Engineer: The target is a bacterial ABM domain-containing protein, with this sequence: MEIRKNETQLVCIARFIAKEGESDQLIKNLHALLLPTHQEGGCIRYELNQSIDNPHVITFIEKFYDQKTFDSHCNQKYIVDFFKGDKPDHVKEFDVSLHKEILK

The starting design is an 88-residue minibinder: MSELAKRIAKRIDKIMEMGRKGKVSPETAARFATFQFSNLAGAVGKDMEALEKKKKEIEEFIEEALGGNKKLVEEYKKLLEEIVKKFQ

Structure prediction before any mutation:
């Protein structure tokens, strides 16, 4: 595969704000998404982080090969089930921002 | 609606606008709007009229953006209905 044709790699920053007192449970639920996502062929980076200044803020830093592989990730049953509320919802609110990676 | 619910509803509007303007793919916009809708359903409490209004707006966007794939459109409509039932 030629890297220059695929320079539209997608970076996603998903920022969750946990409900008061529920950050540990939110982290556990989000942590469960790490292994299956890393096993997806299109996932380059998928990192779960907690804000130092506000422990209720939990952030995924994600990178996928292209739009198609990112869409495939968003359609995975374990992702859809998380947002549909099949597991206890510890999220007060969340925001997702998409970026095109600027290559050197 | 609460300030939280209003903020979530505004995020849905922005996502659909980005999809209409081609700033994100139609499939990304549909999926993200649905994810935010699940969060909205939890936030609105008993304001089912507001929730149903936003559901219809998302369904219209999905038909507009993904209408060439009727099976996918129906899958999203079913998901939106499941979300409403989950939070009743």
């Amino acid at each position: 595969m030629e890297i220059r044709k695929n320079e539209t790699q997608l970076v996603c920053i998903a920022r969750f704000i946990a409900k008061e007192g529920e950050s540990d449970q939110l982290i556990k639920n989000l942590h469960a998404l790490l292994l299956p996502t890393h096993q997806e062929g299109g996932c380059i980076r998928y990192e779960l982080n907690q804000s130092i200044d506000n422990p209720h803020v939990i952030t995924f830093i994600e990178k996928f090969y292209d739009q198609k592989t990112f869409d495939s990730h968003c359609n995975q049953k374990y992702i859809v089930d998380f947002f549909k509320g099949d597991k206890p919802d510890h999220v007060k609110e969340f925001d997702v921002s998409l970026h095109k990676e600027i290559l050197k | 609606m609460s300030e939280l619910a209003k903020r979530i509803a505004k995020r849905i509007d922005k996502i659909m606008e980005m999809g209409r303007k081609g700033k994100v793919s139609p499939e990304t916009a549909a999926r993200f709007a649905t994810f935010q809708f699940s969060n909205l359903a939890g936030a609105v409490g008993k304001d089912m009229e507001a929730l149903e209004k936003k559901k219809k707006e998302i369904e219209e966007f999905i038909e507009e953006a993904l209408g060439g794939n009727k099976k996918l459109v129906e899958e999203y409509k079913k998901l939106l209905e499941e979300i409403v039932k989950k939070f009743q």

How does it sit on the target?

Analyst: All the structures and binding outcomes here are computed predictions, not measurements. On the binder's first helix, Leu4 and Arg7 meet target Glu93, while Arg11 forms salt bridges with target Glu93 and Asp95. On its second helix, Phe32 lies against target Val96, Phe35 against target Phe83 and Phe94, and Gln36 hydrogen-bonds to that Phe94's backbone. Binder Ser25 and Arg31 hydrogen-bond to Asp71 and Asn75, respectively, in the target's helical region, and binder Lys86 pairs with target Asp86.

Engineer: What does Arg11Trp/Phe35Met do to the binder?

Analyst: Arg11 pairs with target Glu93 and Asp95, and Phe35 rests on target Phe83 and Phe94. The variant is expected to be a much weaker binder, and it has no reliable placement. Giving up charge pairing and aromatic packing together may be too costly.

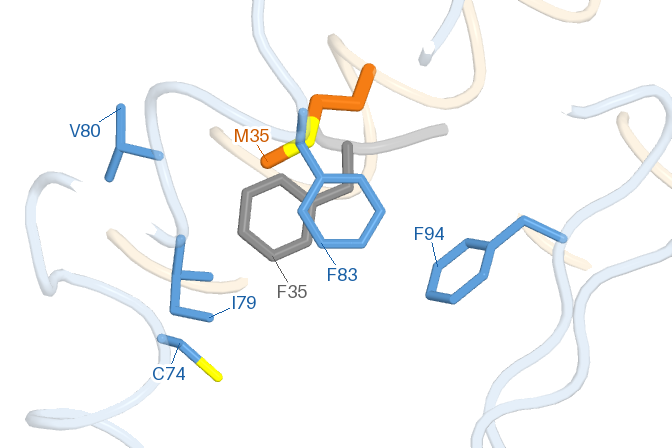
Phe35Met near target Phe83 and Phe94, with the old side chain gray, the new one orange and target residues blue. In every panel, a dashed line is a polar contact in that particular model; some don't hold up in repeat predictions, and the text doesn't count them.

Engineer: What about Ser38Gln/Leu79Asp?

Analyst: Ser38, on the second helix, has no lasting partner, and Leu79, on the fourth, grazes target Lys84. These mutations are predicted to strengthen binding, so this becomes the parent sequence, the one to build on. Gln38 hydrogen-bonds to target Asp89, while binder Ile8 and Asn39 gain contacts with target Glu93 and Val91. Asp79 only brushes target Lys84, though its negative charge may suit that neighbor. Either mutation could be responsible.

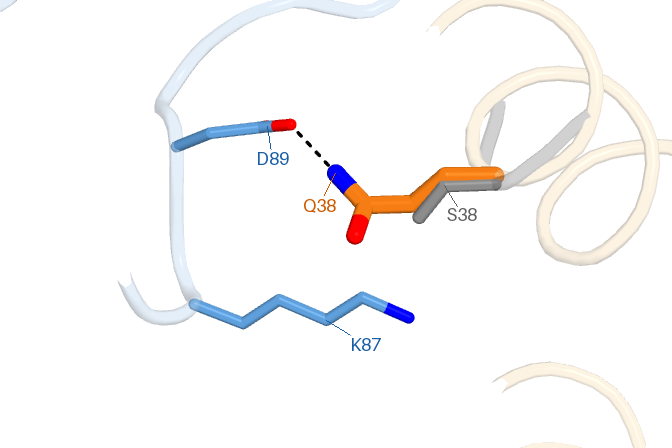
Ser38Gln near target Lys87 and Asp89, with the old binder laid onto the new pose.

Engineer: And Gln38Ser/Phe87Tyr on that parent sequence?

Analyst: Gln38 bonds to target Asp89, and Phe87, on the fourth helix, has no regular contact. Predicted binding is about the same, and the parent sequence stays. The binder shifts, with Ser38 bonding to the backbone of target Phe83 and Tyr87 skimming target Pro88. Binder Lys14 loses its contacts, but Thr28 gains a bond to target Gln67, so gains may offset losses.

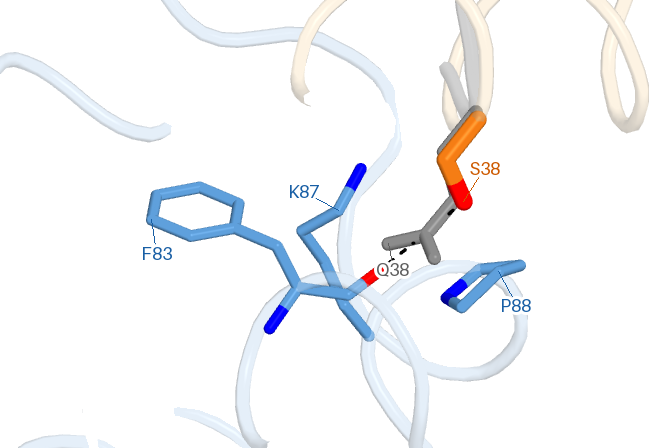
Gln38Ser near target Phe83, Lys87 and Pro88, with the old binder laid onto the new pose.

Engineer: How does Arg11Tyr/Gln36Lys fare?

Analyst: Arg11 pairs with target Glu93 and Asp95, though close to the target's positive Arg15, and Gln36 holds the backbone of target Phe94. The pair is predicted to weaken binding greatly. No dependable arrangement emerges, so losing these polar links to the strand is only a plausible cause.

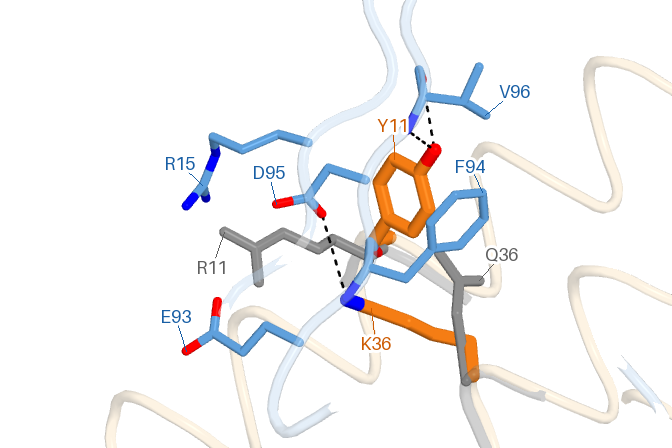
Arg11Tyr/Gln36Lys beside target Arg15, Glu93, Phe94 and Asp95.

Engineer: What happens with Lys23His/Val24Ser, in the loop after the first helix?

Analyst: The backbone of Lys23 bonds to target Gln67, and Val24 lightly touches target Gln67, Phe70, Asp71 and Leu98. A much weaker binder is expected. His23 has no stable contact, Ser24 only grazes target Leu98, and the binder moves, taking its Ile8 and Lys14 off the strand. The loop may help position the first helix.

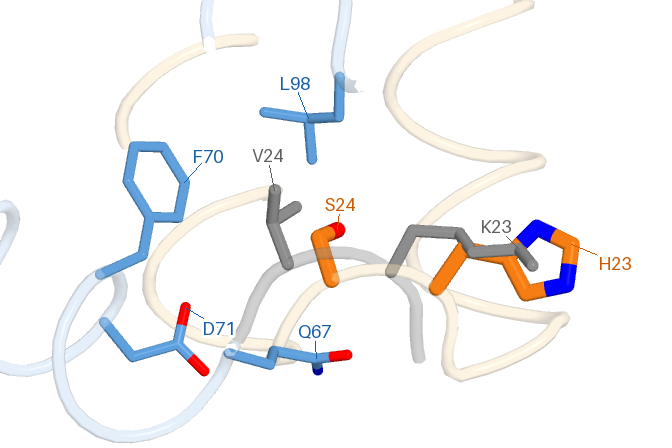
Lys23His/Val24Ser with target Gln67, Phe70, Asp71 and Leu98.

Engineer: And Glu27Arg/Ile83Glu?

Analyst: Glu27, on the second helix, just reaches target Asn75, while Ile83, on the fourth, has no consistent target partner. This trial is predicted to weaken binding sharply. The binder's position becomes uncertain, and the sparse original contacts do not explain why.

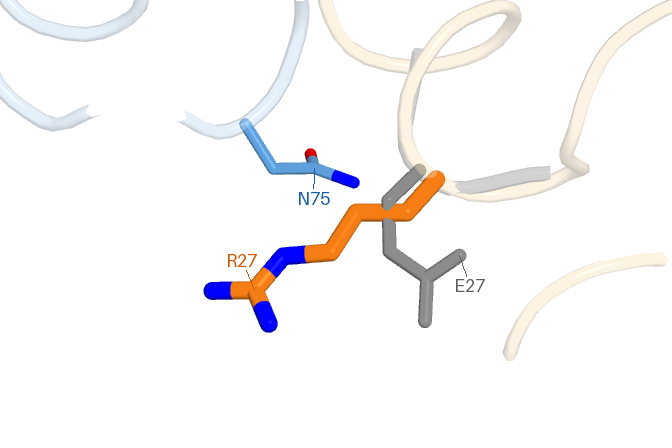
Glu27Arg near target Asn75, with the variant laid onto the earlier pose.

Engineer: What comes of Glu27Val/Arg31Pro?

Analyst: Glu27 skims target Asn75. Arg31 bonds to target Asn75 and the Cys74 backbone, and lies against target Val80 and Phe83. The result is expected to be a far weaker binder. Val27 keeps its light touch, but Pro31 scarcely reaches target Phe83. Proline lacks a backbone amide hydrogen and probably also disturbs the second helix.

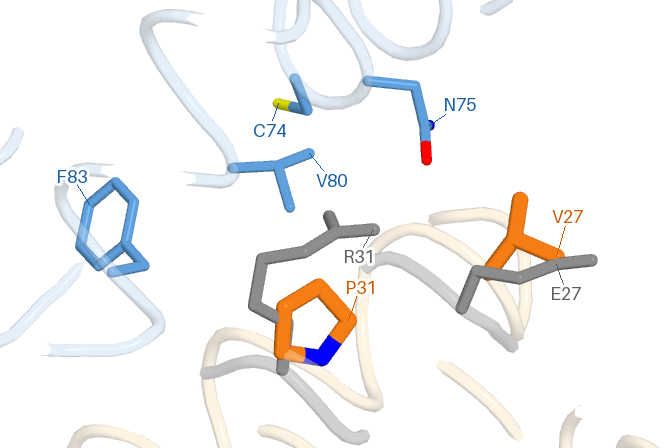
Glu27Val/Arg31Pro with target Cys74, Asn75, Val80 and Phe83.

Engineer: How about Arg11Asn/Gln38Val?

Analyst: Arg11 has its salt bridges to target Glu93 and Asp95, and Gln38 its bond to target Asp89. Binding is predicted to weaken. Asn11 bonds to the backbone of target Phe94 and rests on target Asp95, while Val38 merely brushes target Pro88 and binder Asn39 loses its bond to target Val91. The new bond apparently cannot cover the combined losses.

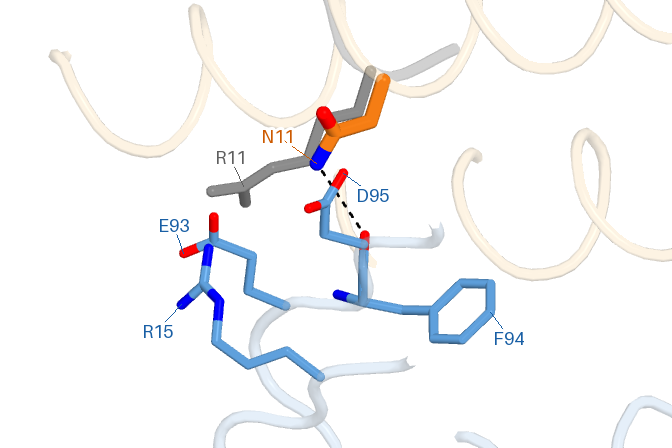
Arg11Asn among target Arg15, Glu93, Phe94 and Asp95.

Engineer: What does Lys14Arg/Ile83Gln give?

Analyst: Lys14, on the first helix, pairs with target Asp95 and bonds to the backbone of target Val96; Ile83 has no settled contact. This is expected to be a weaker binder. Arg14 hardly meets target Asp95, and Gln83 finds no partner. Arginine's broader tip may fit poorly, or a polar residue at 83 may unsettle the binder's own packing.

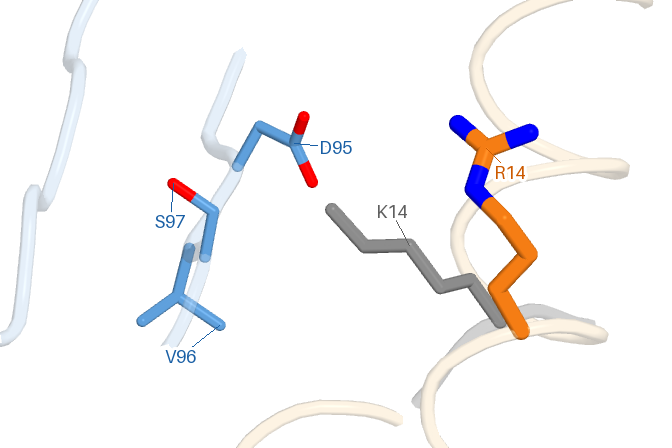
Lys14Arg beside target Asp95, Val96 and Ser97.

Engineer: And Leu4Arg/Arg31Trp?

Analyst: Leu4 leans on target Glu93, and Arg31 spans target Cys74, Asn75, Val80 and Phe83. Together the mutations are predicted to weaken binding severely, leaving no trustworthy pose. A rigid tryptophan might crowd the target's helices, though Arg4 may contribute too.

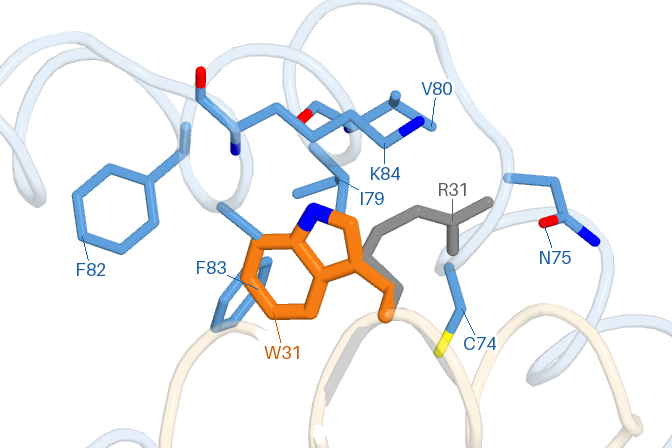
Arg31Trp near target Cys74, Asn75, Val80 and Phe83, overlaid on the earlier pose.

Engineer: What is the prediction for Glu27Gln/Phe35Ile?

Analyst: Glu27 grazes target Asn75, while Phe35 nestles among target Phe83, Asp89, Val91 and Phe94. A much weaker binder is expected. Gln27 makes the same faint contact, but Ile35 retains only the phenylalanines, and the binder shifts, losing its Ile8 and Lys14 contacts. Isoleucine probably lacks the ring's reach.

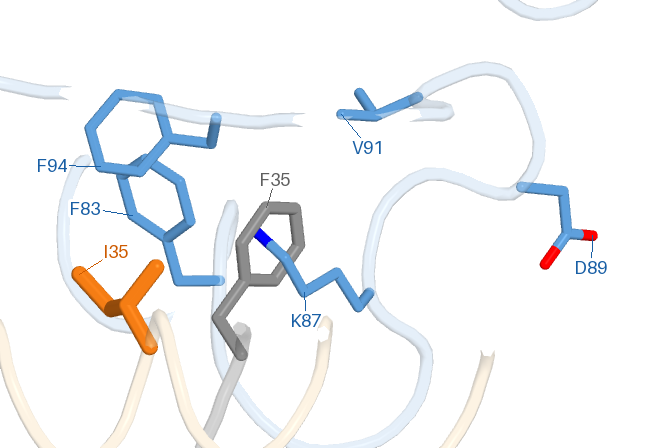
Phe35Ile among target Phe83, Asp89, Val91 and Phe94.

Engineer: What about Arg11Ser/Lys23Glu?

Analyst: Arg11 pairs with target Glu93 and Asp95 near target Arg15, and Lys23 bonds through its backbone to target Gln67. The variant is expected to be a stronger binder and becomes the parent sequence. Ser11 bonds to the backbone of target Phe94, Glu23 keeps the loop's bond, and binder Arg7 and Met18 settle against target Glu93 and Val96. Relieving repulsion from target Arg15 may help, but Asn11 also removed that charge in a pair that fared worse, so the accompanying mutation or serine's size may matter.

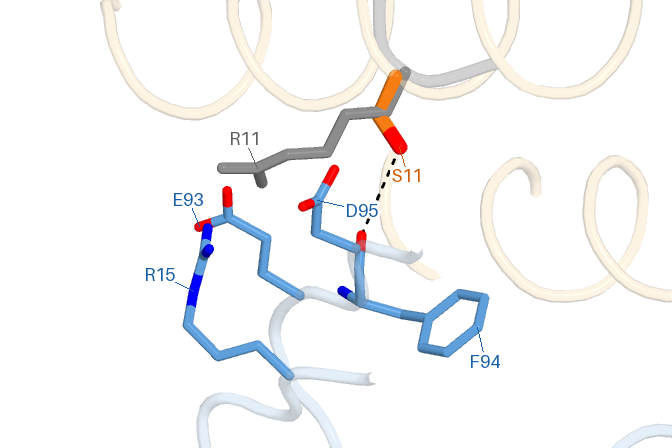
Arg11Ser with target Arg15, Glu93, Phe94 and Asp95.

Engineer: How does Val24Asn/Gln36Ile compare with that?

Analyst: Val24 sits loosely by target Phe70, Leu98 and their neighbors, and Gln36 both touches and hydrogen-bonds to target Phe94. The change is predicted to weaken binding. Asn24 no longer reaches target Leu98. Ile36 still touches target Phe94, but its side chain cannot hydrogen-bond, and binder Ser11 loses its bond there too. Leaving that backbone unpaired is a likely cost.

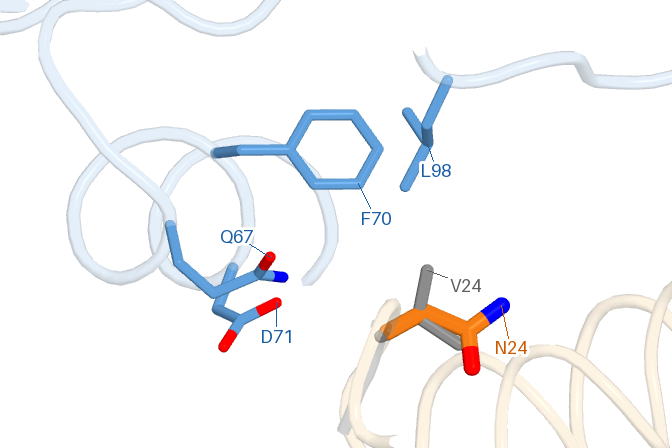
Val24Asn beside target Gln67, Phe70, Asp71 and Leu98.

Engineer: And Val24Leu/Phe32Arg?

Analyst: Val24 has those same light contacts, while Phe32 covers target Phe83, Phe94 and Val96. Binding is predicted to weaken greatly, and the complex has no clear arrangement. Putting a charge into that hydrophobic patch is the likelier problem.

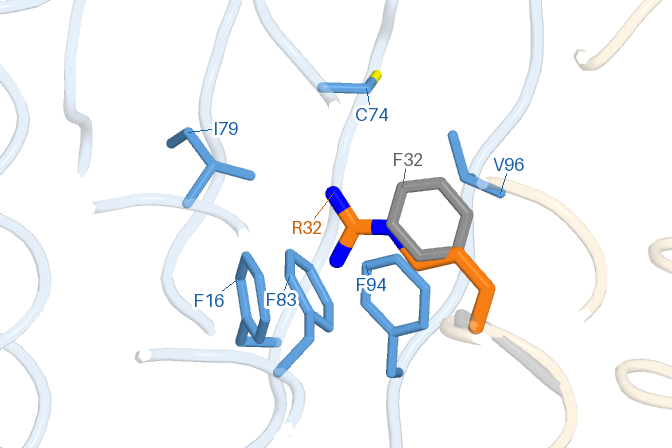
Phe32Arg near target Phe83, Phe94 and Val96, overlaid on the earlier pose.

Engineer: What follows from Ile15Tyr/Thr28Arg?

Analyst: Ile15, on the first helix, skims target Phe94 and Val96; Thr28, on the second, rests on target Cys74. This is expected to be a far weaker binder. It cannot be placed with confidence, but both replacements are larger and might hold the surfaces apart.

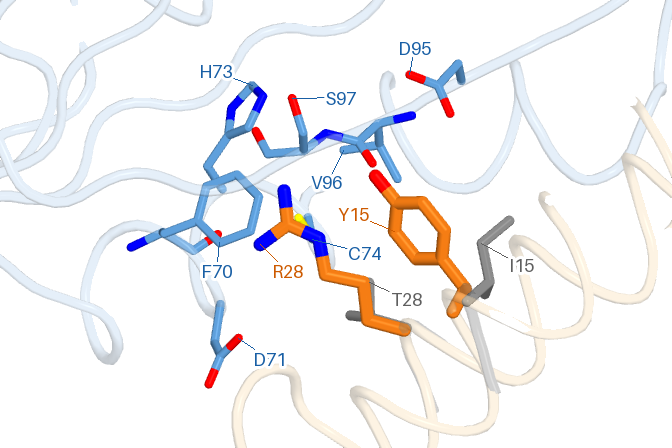
Ile15Tyr/Thr28Arg near target Asp71, Cys74 and Val96, overlaid on the earlier pose.

Engineer: How about Arg31Leu/Gln38Ser?

Analyst: Arg31 bonds to target Cys74 and Asn75 and lies across target Val80 and Phe83, while Gln38 now only grazes target Asp89. The pair is predicted to strengthen binding and is carried forward as the parent sequence. Leu31 fits against target Val80, Phe83 and Lys84, and Ser38 has no lasting contact. Binder Val24 closes onto target Phe70, and binder Ser25 and Thr28 gain contacts with target Asp71. Leucine plausibly suits this largely nonpolar surface, although its effect is not isolated.

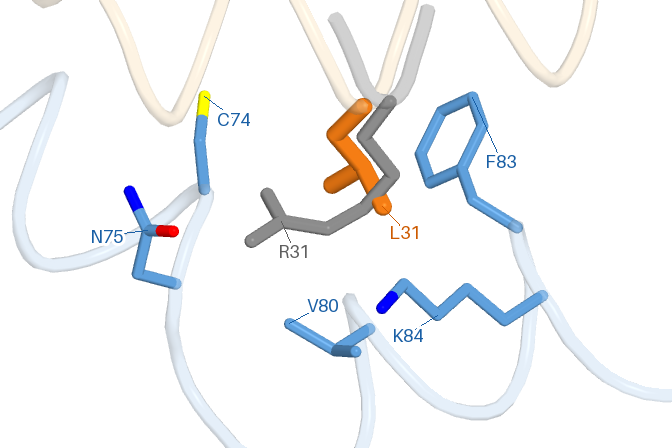
Arg31Leu among target Asn75, Val80, Phe83 and Lys84.

Engineer: What does Leu4Tyr/Phe32Lys do?

Analyst: Leu4 lies on target Lys92 and Glu93, and Phe32 on target Cys74, Phe83, Phe94 and Val96. A much weaker binder is expected, with no reliable pose. As with arginine at 32, burying a charge probably costs heavily, though Tyr4 may share the blame.

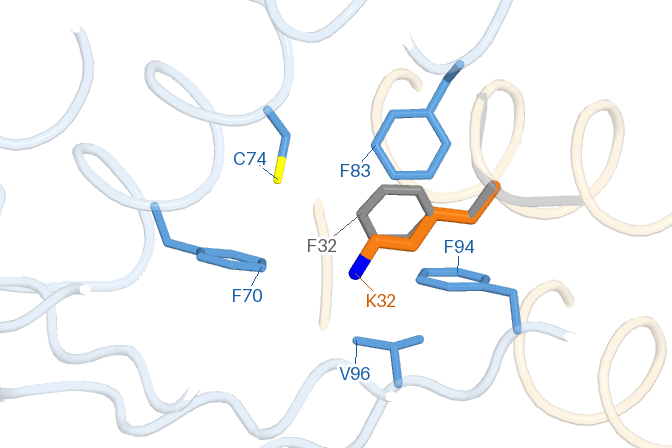
Phe32Lys near target Cys74, Phe83, Phe94 and Val96, overlaid on the earlier pose.

Engineer: And Val24Met/Asn39Trp?

Analyst: Val24 contacts target Phe70, and Asn39, on the second helix, contacts target Lys92. These mutations are predicted to weaken binding substantially. Met24 moves to target Leu98, and Trp39 to target Val91 and Phe94. Binder Phe35 loses target Phe16 and Val91, and binder Gln36 loses its backbone bond, suggesting that the added bulk displaces useful neighbors.

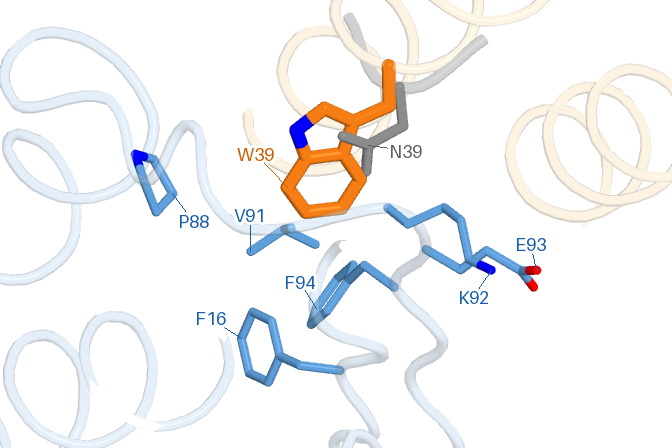
Asn39Trp with target Phe16, Val91, Lys92 and Phe94.

Engineer: What happens with Arg7Asn/Ser25His?

Analyst: Arg7 forms a salt bridge with target Glu93, and Ser25 bonds to target Asp71 through both backbone and side chain. The variant is expected to be a weaker binder. Asn7 scarcely reaches its partner, and His25 keeps the backbone bond and packing but not the side-chain bond. Binder Val24, Thr28 and Phe32 also lose contacts, so both regions probably loosen.

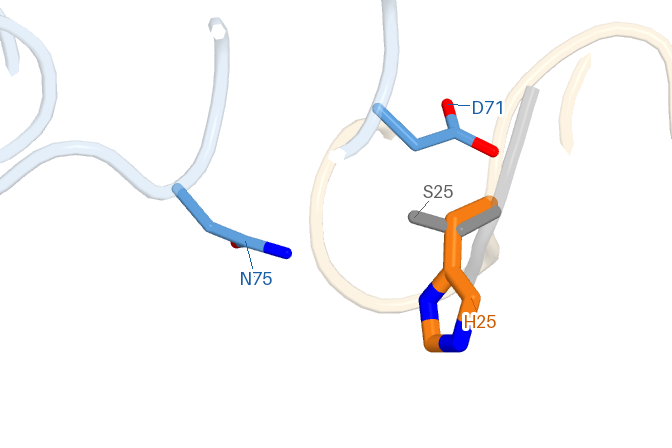
Ser25His beside target Asp71 and Asn75.

Engineer: Which design comes out best overall?

Analyst: The parent sequence formed by Arg31Leu/Gln38Ser: MSELAKRIAKSIDKIMEMGRKGEVSPETAALFATFQFSNLAGAVGKDMEALEKKKKEIEEFIEEALGGNKKLVEEYKKDLEEIVKKFQ

It differs from the start by Arg11Ser/Lys23Glu/Arg31Leu/Leu79Asp, with position 38 back at serine. It is expected to be a much stronger binder than the start, and its interface is confidently predicted. Binder Asp79 now forms a salt bridge with target Lys84, which binder Tyr76 also touches.

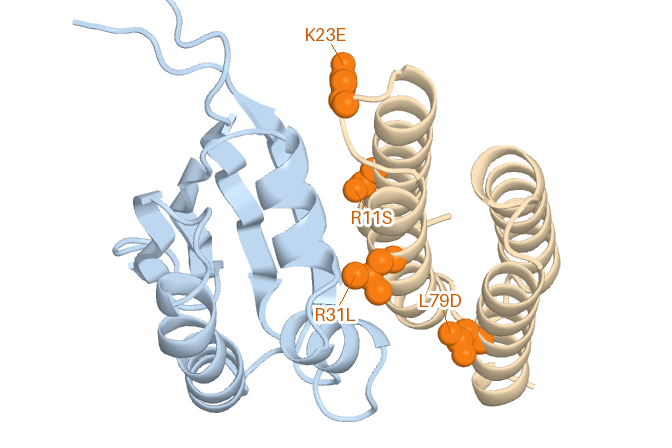
The whole final complex, with the target pale blue, the binder pale orange and side chains that differ from the start as orange spheres.

Engineer: So what does this target want from a binder?

Analyst: The predictions favor a hydrophobic center, with binder Leu31, Phe32 and Phe35 covering the patch around target Val80, Phe83, Phe94 and Val96. Along the target strand, they favor positive binder residues, Arg7 and Lys14, opposite target Glu93 and Asp95, with binder Gln36 bonding to the backbone of target Phe94. Position 11 can be small and uncharged. Near target Phe70, Asp71 and Cys74, the binder does best with compact side chains: nonpolar Val24 and hydrogen-bonding Ser25 and Thr28. An acid at binder position 79 complements target Lys84.

Because the mutations come in pairs, these preferences are inferences. On the binder, the predictions argue against positive charge at 32, proline or tryptophan at 31, losing the ring at 35 or the amide at 36, and bulky replacements at 11, 15, 28 or 39.